Client: One glutamate on a helix of my target sits right where both helices of my minibinder meet it. The target is the cell division protein SepF from unclassified Candidatus Altiarchaeales, or possibly one domain of it.

Target sequence: MGVLDIFSGGKPGREEEIDINEFLEGISHVDEDTAKAWVEVMKLERAEDVDSITSKLEANNIVVIDISPMLKNKEGIKKSVMELKKVCLEIDGDIGRVSSHQIIAVPEGMRVRKS

Starting binder: SLKVVLRLERRIVMVRARIEEARRRLRESGDRRERREARRELARLERRLERNFLMRAEAVIEARLEAAQ

In silico complex, binder last:
Amino acid sequence: MGVLDIFSGGKPGREEEIDINEFLEGISHVDEDTAKAWVEVMKLERAEDVDSITSKLEANNIVVIDISPMLKNKEGIKKSVMELKKVCLEIDGDIGRVSSHQIIAVPEGMRVRKS
Amino acid sequence: SLKVVLRLERRIVMVRARIEEARRRLRESGDRRERREARRELARLERRLERNFLMRAEAVIEARLEAAQ
């Protein structure tokens, strides 16, 4: 089971370059049982998801959050992000924007830095 | 709200326990590296404790305002 497989399973066009998802699947094969912590990738679909995100942070994990499911609900987004900010302050973590529709929350001892 | 107050009280209890453990390590360790780590941990935990106390005080006020409605 090689850690690198550069052949593509699909039929990518020359002009579209490498499909990064197929490339990552070919070289990213690690034993999950050795993980000290996780980077969780989640969606914010409803207000209750804040509780799930909080639990991950309390377990010392990083959470990357896609807010695109709630884009039409600006009040809901604002409320959820404000609550997450409070949680991050409480645990001595941090929160920041990764892209237009993605935010990242980090647990105790970590900070979000933009270079 | 009342949920926020209770959450912060739980966090304060946990932080105090970690502070006491860090203080114990400073008292008992002969290893310079371990003492340096305990000092850094203690400083971080003391700042977190102060923050959690202040946030709890604010949350108590907010819970009282919510109850008055």
């Amino acid at each position: 089971m090689g850690v690198l497989d550069i052949f593509s399973g699909g039929k990518p066009g020359r002009e579209e370059e490498i499909d990064i998802n197929e490339f990552l699947e070919g070289i990213s094969h690690v034993d999950e049982d050795t993980a000290k912590a996780w980077v969780e990738v989640m969606k914010l679909e409803r207000a209750e998801d804040v509780d799930s995100i909080t639990s991950k942070l309390e377990a010392n994990n990083i959470v990357v959050i896609d807010i695109s499911p709630m884009l039409k609900n600006k009040e809901g987004i604002k409320k959820s992000v404000m609550e997450l900010k409070k949680v991050c302050l409480e645990i001595d973590g941090d929160i920041g924007r990764v892209s237009s529709h993605q935010i990242i929350a980090v647990p105790e001892g970590m900070r979000v830095r933009k270079s | 709200s009342l949920k926020v107050v209770l959450r912060l009280e739980r966090r304060i209890v946990m932080v105090r326990a970690r502070i006491e453990e860090a203080r114990r390590r400073l008292r008992e360790s002969g290893d310079r590296r371990e003492r340096r780590e305990a000092r850094r941990e203690l400083a971080r935990l003391e700042r977190r404790l102060e923050r959690n106390f202040l946030m709890r005080a604010e949350a108590v006020i907010e819970a009282r305002l919510e109850a008055a409605q």

Consultant: That is the target's Glu90. Every structure and outcome here comes from prediction, with nothing measured. The binder's Arg7 and Arg11 form salt bridges with Glu90, Leu8 and Met55 rest against it, and Arg48 and Asn52 hydrogen-bond to its backbone. The surrounding target surface is largely acidic, including Glu58, Glu83, Asp92 and Glu108, with hydrophobic Leu89 and Ile91 flanking Glu90.

Client: What's the effect of the binder swap Val4Gln?

Consultant: Negative, as predicted. Val4, in the first helix, only grazes the target's Glu90. Glutamine hydrogen-bonds to it, and the binder's Arg44 comes to rest on the target's Glu108. These added contacts don't explain the loss. The starting design stays.

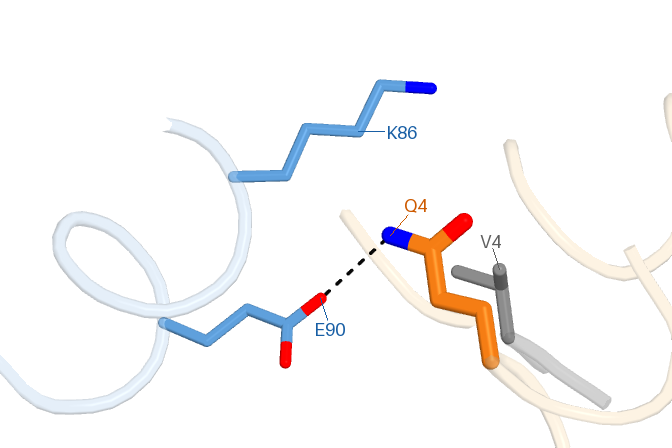
Val4Gln beside the target's Lys86 and Glu90, with the old side chain gray, the new one orange and target residues blue. Dashes in these pictures mark polar contacts in a single prediction; the description keeps to bonds found in a majority of the models.

Client: Is Arg11Tyr an upgrade?

Consultant: Yes, a large predicted upgrade. Arg11, in the first helix, forms salt bridges with the target's Glu58 and Glu90 and lies against Glu90 and Ile91. Tyrosine gives up the charge, but hydrogen-bonds to Glu58 and presses against Glu58, Glu90 and Ile91. Its rigid ring may fill this partly hydrophobic spot better while its hydroxyl keeps a polar link. The binder's Lys3 also gains a salt bridge with the target's Asp51, and the binder's Arg51 a hydrogen bond to the Leu89 backbone. This becomes the best design so far, and the base for new swaps.

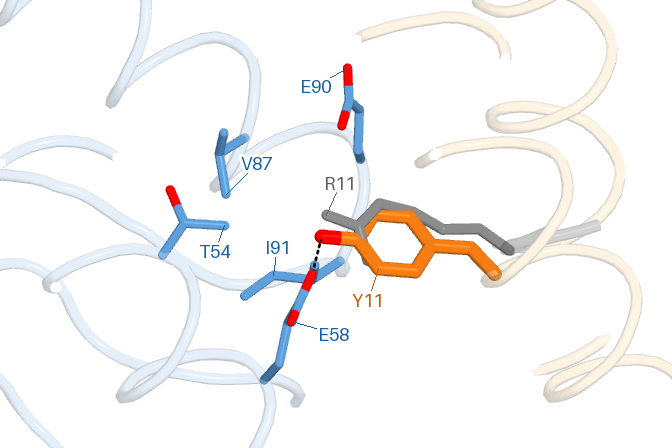
Arg11Tyr among the target's Thr54, Glu58, Val87, Glu90 and Ile91.

Client: So if I introduce Glu50Pro, does binding go down?

Consultant: Yes, predicted binding drops sharply, and the mutant has no reliable placement on the target. The binder's Glu50 makes no lasting target contact, but it sits in the second helix between Arg48 and Arg51, which do. Proline lacks the backbone hydrogen a helix needs, so it probably distorts that stretch. Glu50 stays.

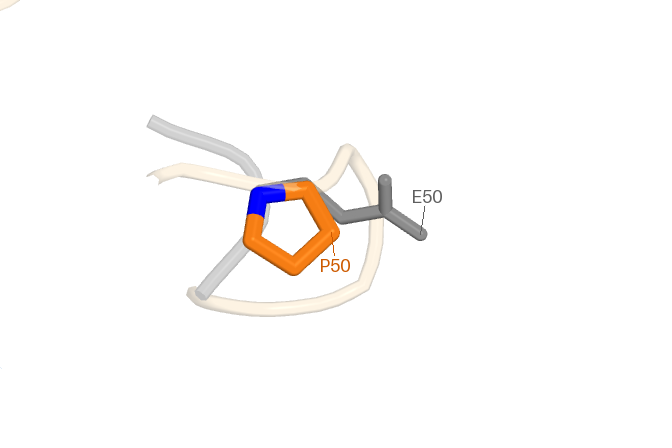
Glu50Pro overlaid on the earlier design's pose, with no target residue close enough to draw.

Client: Is Arg7Tyr/Arg44Lys/Met55Tyr likely to hurt the interaction?

Consultant: Yes, it likely hurts badly, and the predicted docking becomes uncertain. The swaps remove Arg7's salt bridge with the target's Glu90 and put a bulky ring where flexible Met55 lies across Leu89 and Glu90. The binder's Arg44 has no stable contact to lose. The blame can't be divided, and none of the swaps is kept.

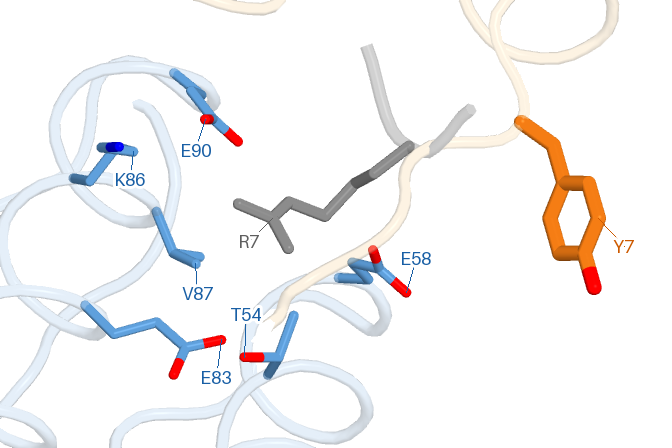
Arg7Tyr overlaid on the earlier design's pose, near the target's Glu83, Lys86, Val87 and Glu90.

Client: What does Arg16Lys do to binding?

Consultant: The predicted effect is neutral. Neither side chain at this first-helix position holds a contact with the target, and the positive charge is preserved. The best design so far is unchanged.

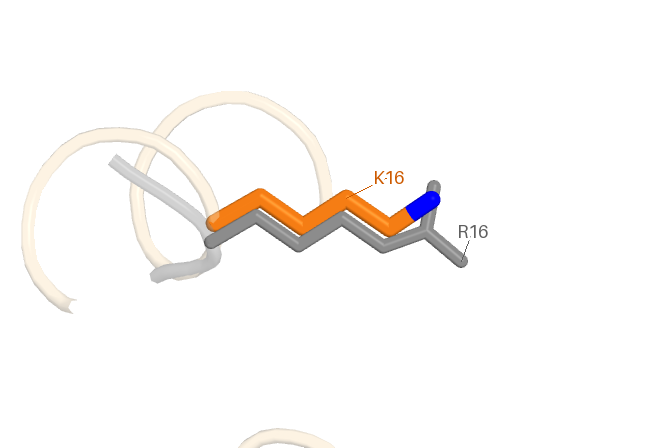
Arg16Lys, with no target residue near enough to show.

Client: Does Arg7Thr count as an upgrade?

Consultant: No, a severe predicted downgrade, with no trustworthy bound arrangement. Arg7 reaches from the first helix to pair with the target's Glu90. Threonine is short and uncharged, so losing that salt bridge is a plausible cause. Arg7 stays.

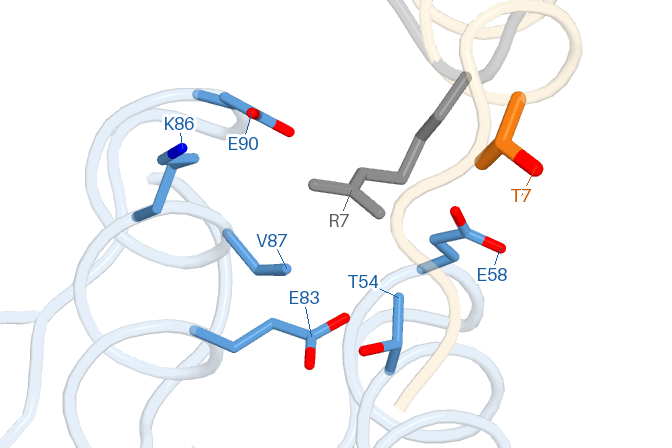
Arg7Thr laid onto the earlier design's pose, near the target's Glu83, Val87 and Glu90.

Client: If I introduce Arg32Glu, does binding fall?

Consultant: No, it is predicted to hold steady. Position 32, in the binder's second helix, engages the target with neither charge, which probably explains why a reversal is tolerated. The binder's Arg48 picks up a hydrogen bond to the backbone of the target's Ile91, without a clear benefit. The swap isn't carried forward.

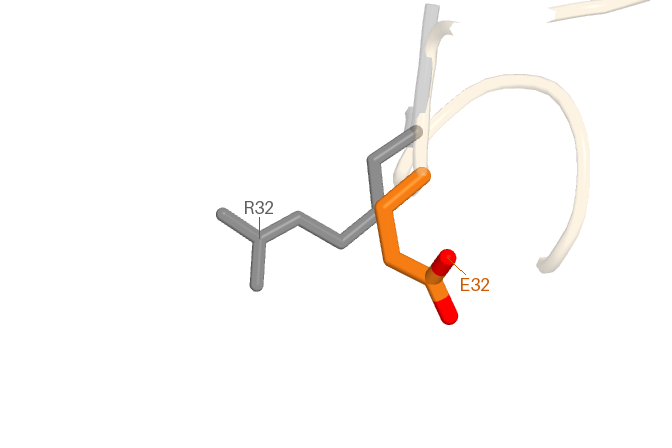
Arg32Glu, too far from the target for any of its residues to appear.

Client: Would Val4Gln/Tyr11Leu/Ala43Arg hurt the interaction?

Consultant: Yes, it is expected to hurt. Leucine at 11 still touches the target's Ile91, but loses tyrosine's hydrogen bond to Glu58 and its packing against Glu58 and Glu90. Gln4 again hydrogen-bonds to Glu90, and position 43 stays out of contact. Hydrophobic bulk alone may be insufficient at 11, though Val4Gln is unfavorable by itself in the starting design and could share the blame. The mutant is set aside.

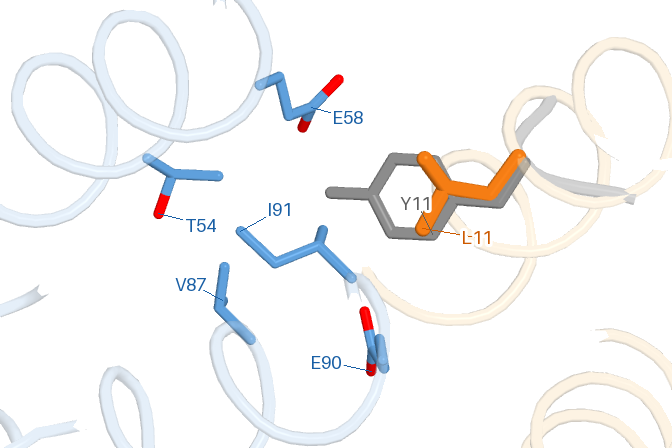
Tyr11Leu beside the target's Glu58, Glu90 and Ile91.

Client: What's the effect of Arg10Lys/Arg18Gln/Arg48Ala?

Consultant: Strongly negative in the prediction, which can't place the binder with any certainty. In the best design so far, Arg10 pairs with the target's Glu58 and Arg18 with Glu108. Arg48 also pairs with Glu108, leans on Ile91 and hydrogen-bonds to the Glu90 backbone. Lysine retains a charge at 10, but the other swaps strip away both positive partners of Glu108. This mutant can't separate their effects, and the arginines stay.

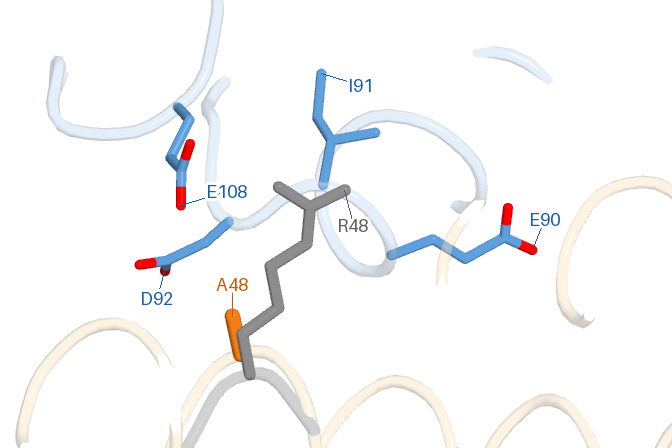
Arg48Ala overlaid on the earlier design's pose, by the target's Glu90, Ile91, Asp92 and Glu108.

Client: Is Glu20Ala an upgrade?

Consultant: No, more of a predicted sidegrade. Alanine suits the binder's first helix, but neither it nor glutamate keeps a target contact here. Glu20 remains.

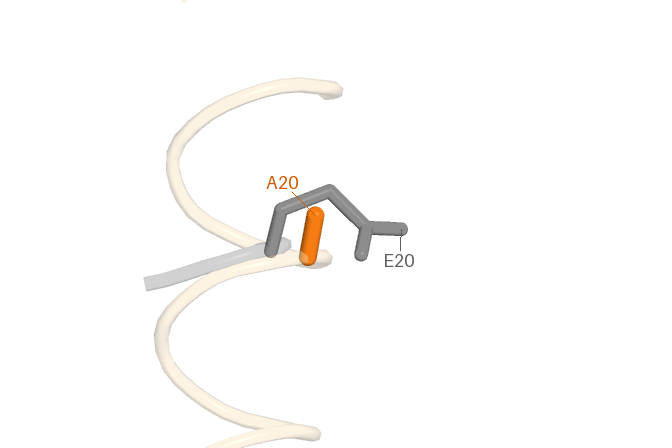
Glu20Ala, with no target residue within drawing range.

Client: So if I introduce Ala57Ile, does binding go down?

Consultant: Yes, it drops steeply in the prediction, leaving the binding position unresolved. Ala57, in the binder's second helix, has no persistent target contact, so the interface doesn't explain this. A larger, beta-branched side chain may disturb the helix or its fit against its neighbor. Alanine stays.

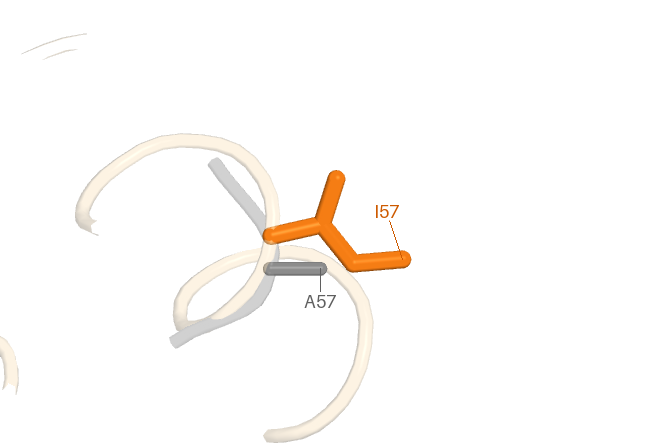
Ala57Ile laid onto the earlier design's pose, with no target residue close enough to show.

Client: Is Val4Glu/Tyr11Arg/Ile61Pro likely to hurt?

Consultant: Yes, it likely hurts a great deal. Where valine brushes the target's Lys86 and Glu90, Glu4 brings a negative charge close to Glu90. Arg11 regains its salt bridges with Glu58 and Glu90, but this undoes the favorable tyrosine swap. Position 61 makes no regular target contact either way, and the binder's Met55 gains one with Lys86. Repulsion and the missing ring are both plausible causes. Nothing is kept.

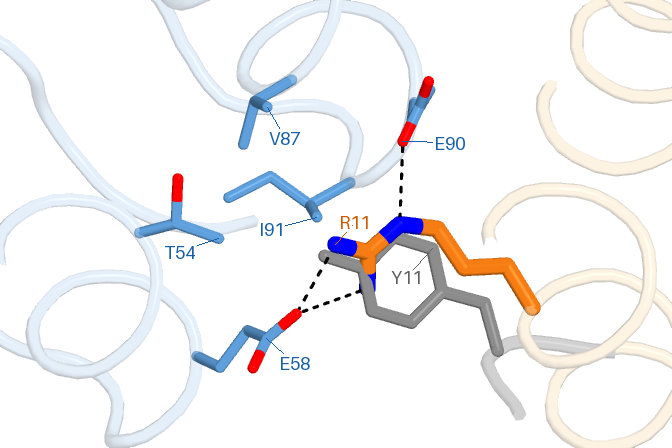
Tyr11Arg among the target's Thr54, Glu58, Val87, Glu90 and Ile91.

Client: How would you sum up the effect of Arg48Lys?

Consultant: Very negative, by prediction, with no dependable docked structure. From the second helix, Arg48 links the target's Glu90 backbone, Ile91 and Glu108. Lysine keeps the charge, but lacks the flat guanidinium group that donates hydrogen bonds in several directions. Charge alone appears insufficient, so Arg48 stays.

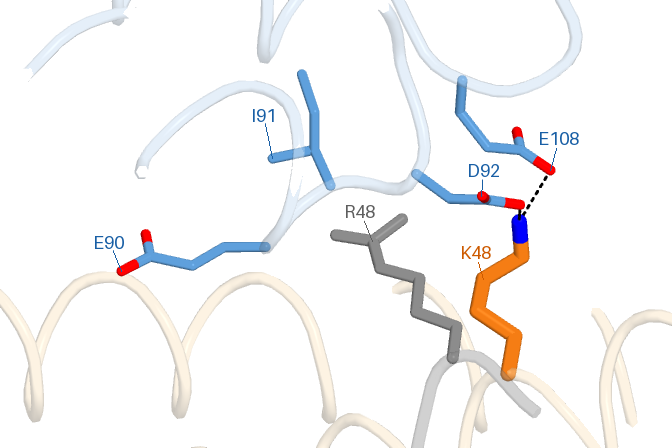
Arg48Lys with the target's Glu90, Ile91, Asp92 and Glu108.

Client: Is Arg18Gln alone an upgrade?

Consultant: No, a predicted downgrade. Arg18, in the first helix, forms a salt bridge with Glu108 on a target loop, and neutral glutamine finds no lasting contact in its place. That pairing seems useful, though the binder still docks without it. Arg18 is retained.

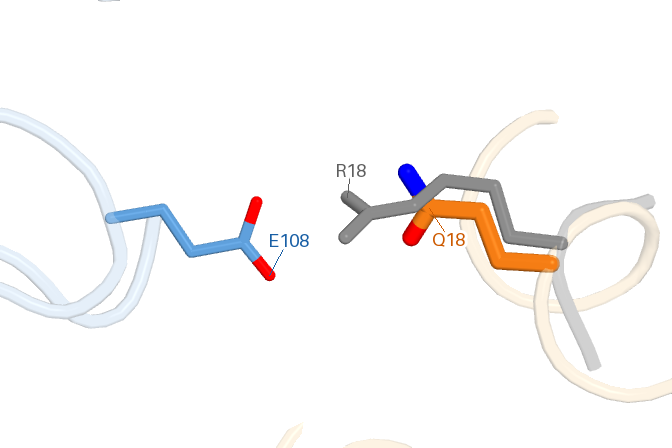
Arg18Gln and the target's Glu108.

Client: If I introduce Arg48Gln, does binding go down?

Consultant: Yes, predicted binding falls a long way, and no convincing complex emerges. Glutamine can donate hydrogen bonds, but it is shorter and can't form a salt bridge with the target's Glu108. Together with the lysine result, this suggests the position needs arginine's reach, shape and charge combined. Arg48 stays.

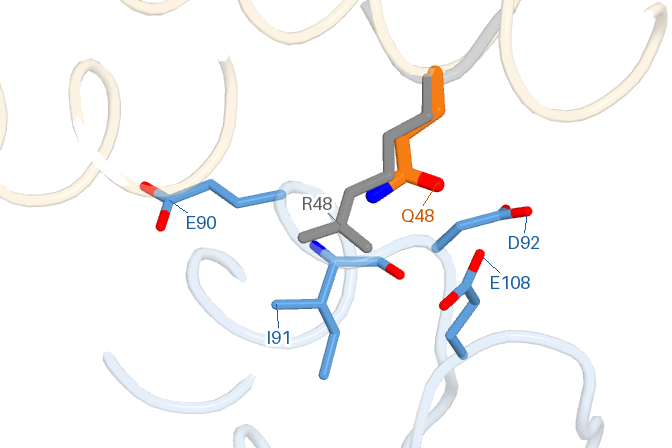
Arg48Gln near the target's Glu90, Ile91, Asp92 and Glu108.

Client: Would Val4Gln/Leu54Arg/Ile61Pro hurt the interaction?

Consultant: No, it should actually help, according to the prediction. Gln4 replaces valine's glancing contacts with a hydrogen bond to the target's Glu90. Positions 54 and 61, in the binder's second helix, have no sustained target contact before or after. Meanwhile, the binder's Arg7 settles against the target's Val87, and Met55 against Lys86.

Arg54 adds positive charge to a binder facing an acidic site, and Pro61 may reshape the helix beyond the contact region, but both ideas are conjecture. Val4Gln and Ile61Pro also appear in poorer mutants, and no swap can be singled out for credit. The combination becomes the best design so far.

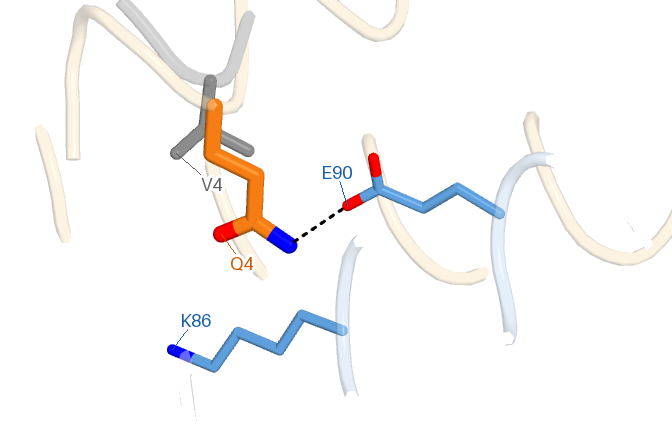
Val4Gln next to the target's Lys86 and Glu90.

Client: What's the effect of Leu8Tyr/Arg10Leu/Tyr11Arg?

Consultant: Heavily negative in the model, which finds no settled way to dock it. Leu8 rests on the target's Glu90, where a ring might crowd the interface. Leucine at 10 can't keep the salt bridge with Glu58, and arginine at 11 again displaces the tyrosine spanning Glu58, Glu90 and Ile91. Any of these could contribute, and all are dropped.

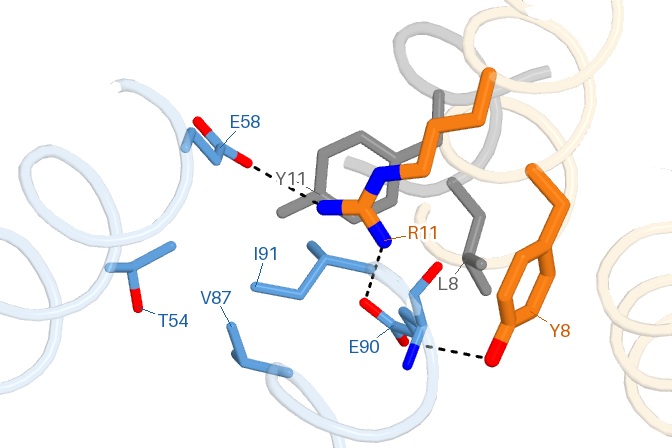
Tyr11Arg and Leu8Tyr with the target's Thr54, Glu58, Val87, Glu90 and Ile91.

Client: Is Arg7Asp an upgrade?

Consultant: No, a major predicted downgrade, with the binder's placement in doubt. Arg7 now forms salt bridges with the target's Glu83 and Glu90 and lies along Val87. Aspartate is short and brings a negative charge toward those glutamates, probably turning attraction into repulsion. It isn't kept.

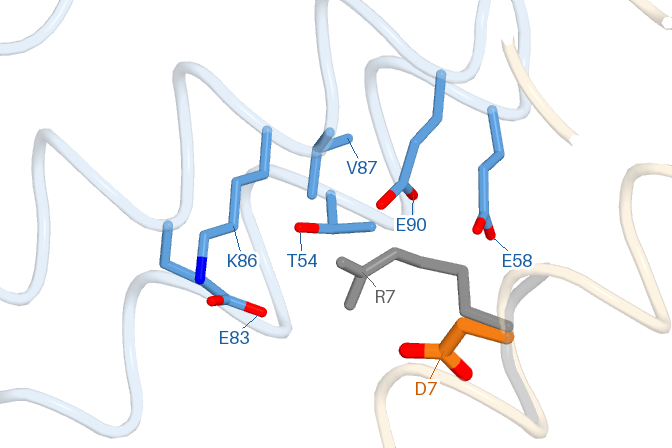
Arg7Asp overlaid on the earlier design's pose, near the target's Glu83, Val87 and Glu90.

Client: And if I introduce Arg7Glu, does binding go down?

Consultant: Yes, it is predicted to plunge, again without a credible bound structure. Glutamate reaches farther than aspartate, but is just as mismatched with the target's Glu83 and Glu90. Since neutral threonine also fares badly, losing arginine's contacts may be enough to do the damage. Arg7 stays.

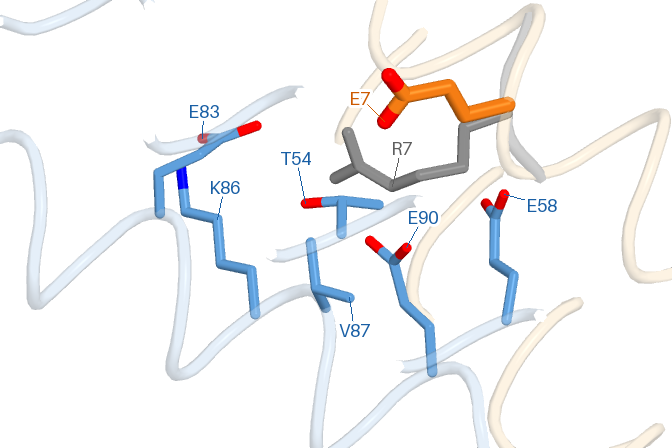
Arg7Glu laid onto the earlier design's pose, by the target's Glu83, Val87 and Glu90.

Client: Which design comes out best overall?

Consultant: The one carrying Val4Gln/Arg11Tyr/Leu54Arg/Ile61Pro. It is predicted to bind far better than the start, with a confidently modelled interface.

Final binder: SLKQVLRLERYIVMVRARIEEARRRLRESGDRRERREARRELARLERRLERNFRMRAEAVPEARLEAAQ

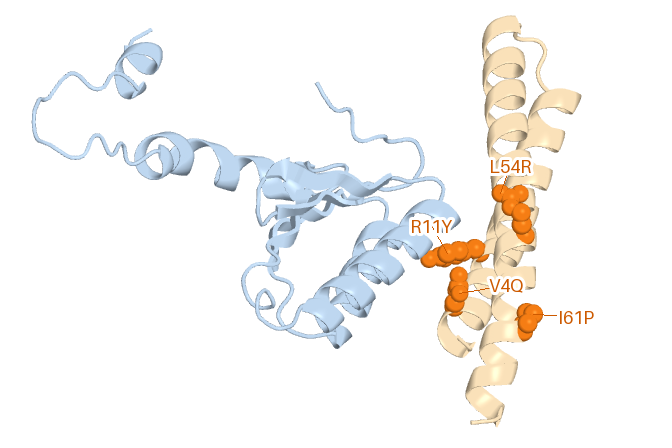
The whole final complex, with the target pale blue, the binder pale orange and side chains that differ from the start as orange spheres.

Client: So what does this target want from a binder?

Consultant: The predictions favor surrounding the target's Glu90 and meeting its acidic neighbors with positive side chains. They most clearly favor arginine at binder position 7, between Glu83 and Glu90, and arginine at 48, linking the Glu90 and Ile91 backbone to Glu108. At 11 they prefer tyrosine, whose ring covers Glu90 and Ile91 while it hydrogen-bonds to Glu58. Arginine at 18 adds a useful pairing with Glu108.

Other contacts are modelled but not shown to help individually. The binder's Lys3, Arg10 and Arg51 pair with the target's Asp51, Glu58 and Asp92, respectively. The binder's Gln4 and Asn52 hydrogen-bond to Glu90, while Leu8 and Met55 provide nonpolar packing around it.

The predictions disfavor acidic or short side chains at binder position 7, replacing Arg48 even with lysine, and, less certainly, an acid at 4. The swaps at 16, 20 and 32 make little difference, but lying outside the interface is no guarantee of tolerance: avoid proline at 50 and isoleucine at 57, where the binder's own structure is probably at stake.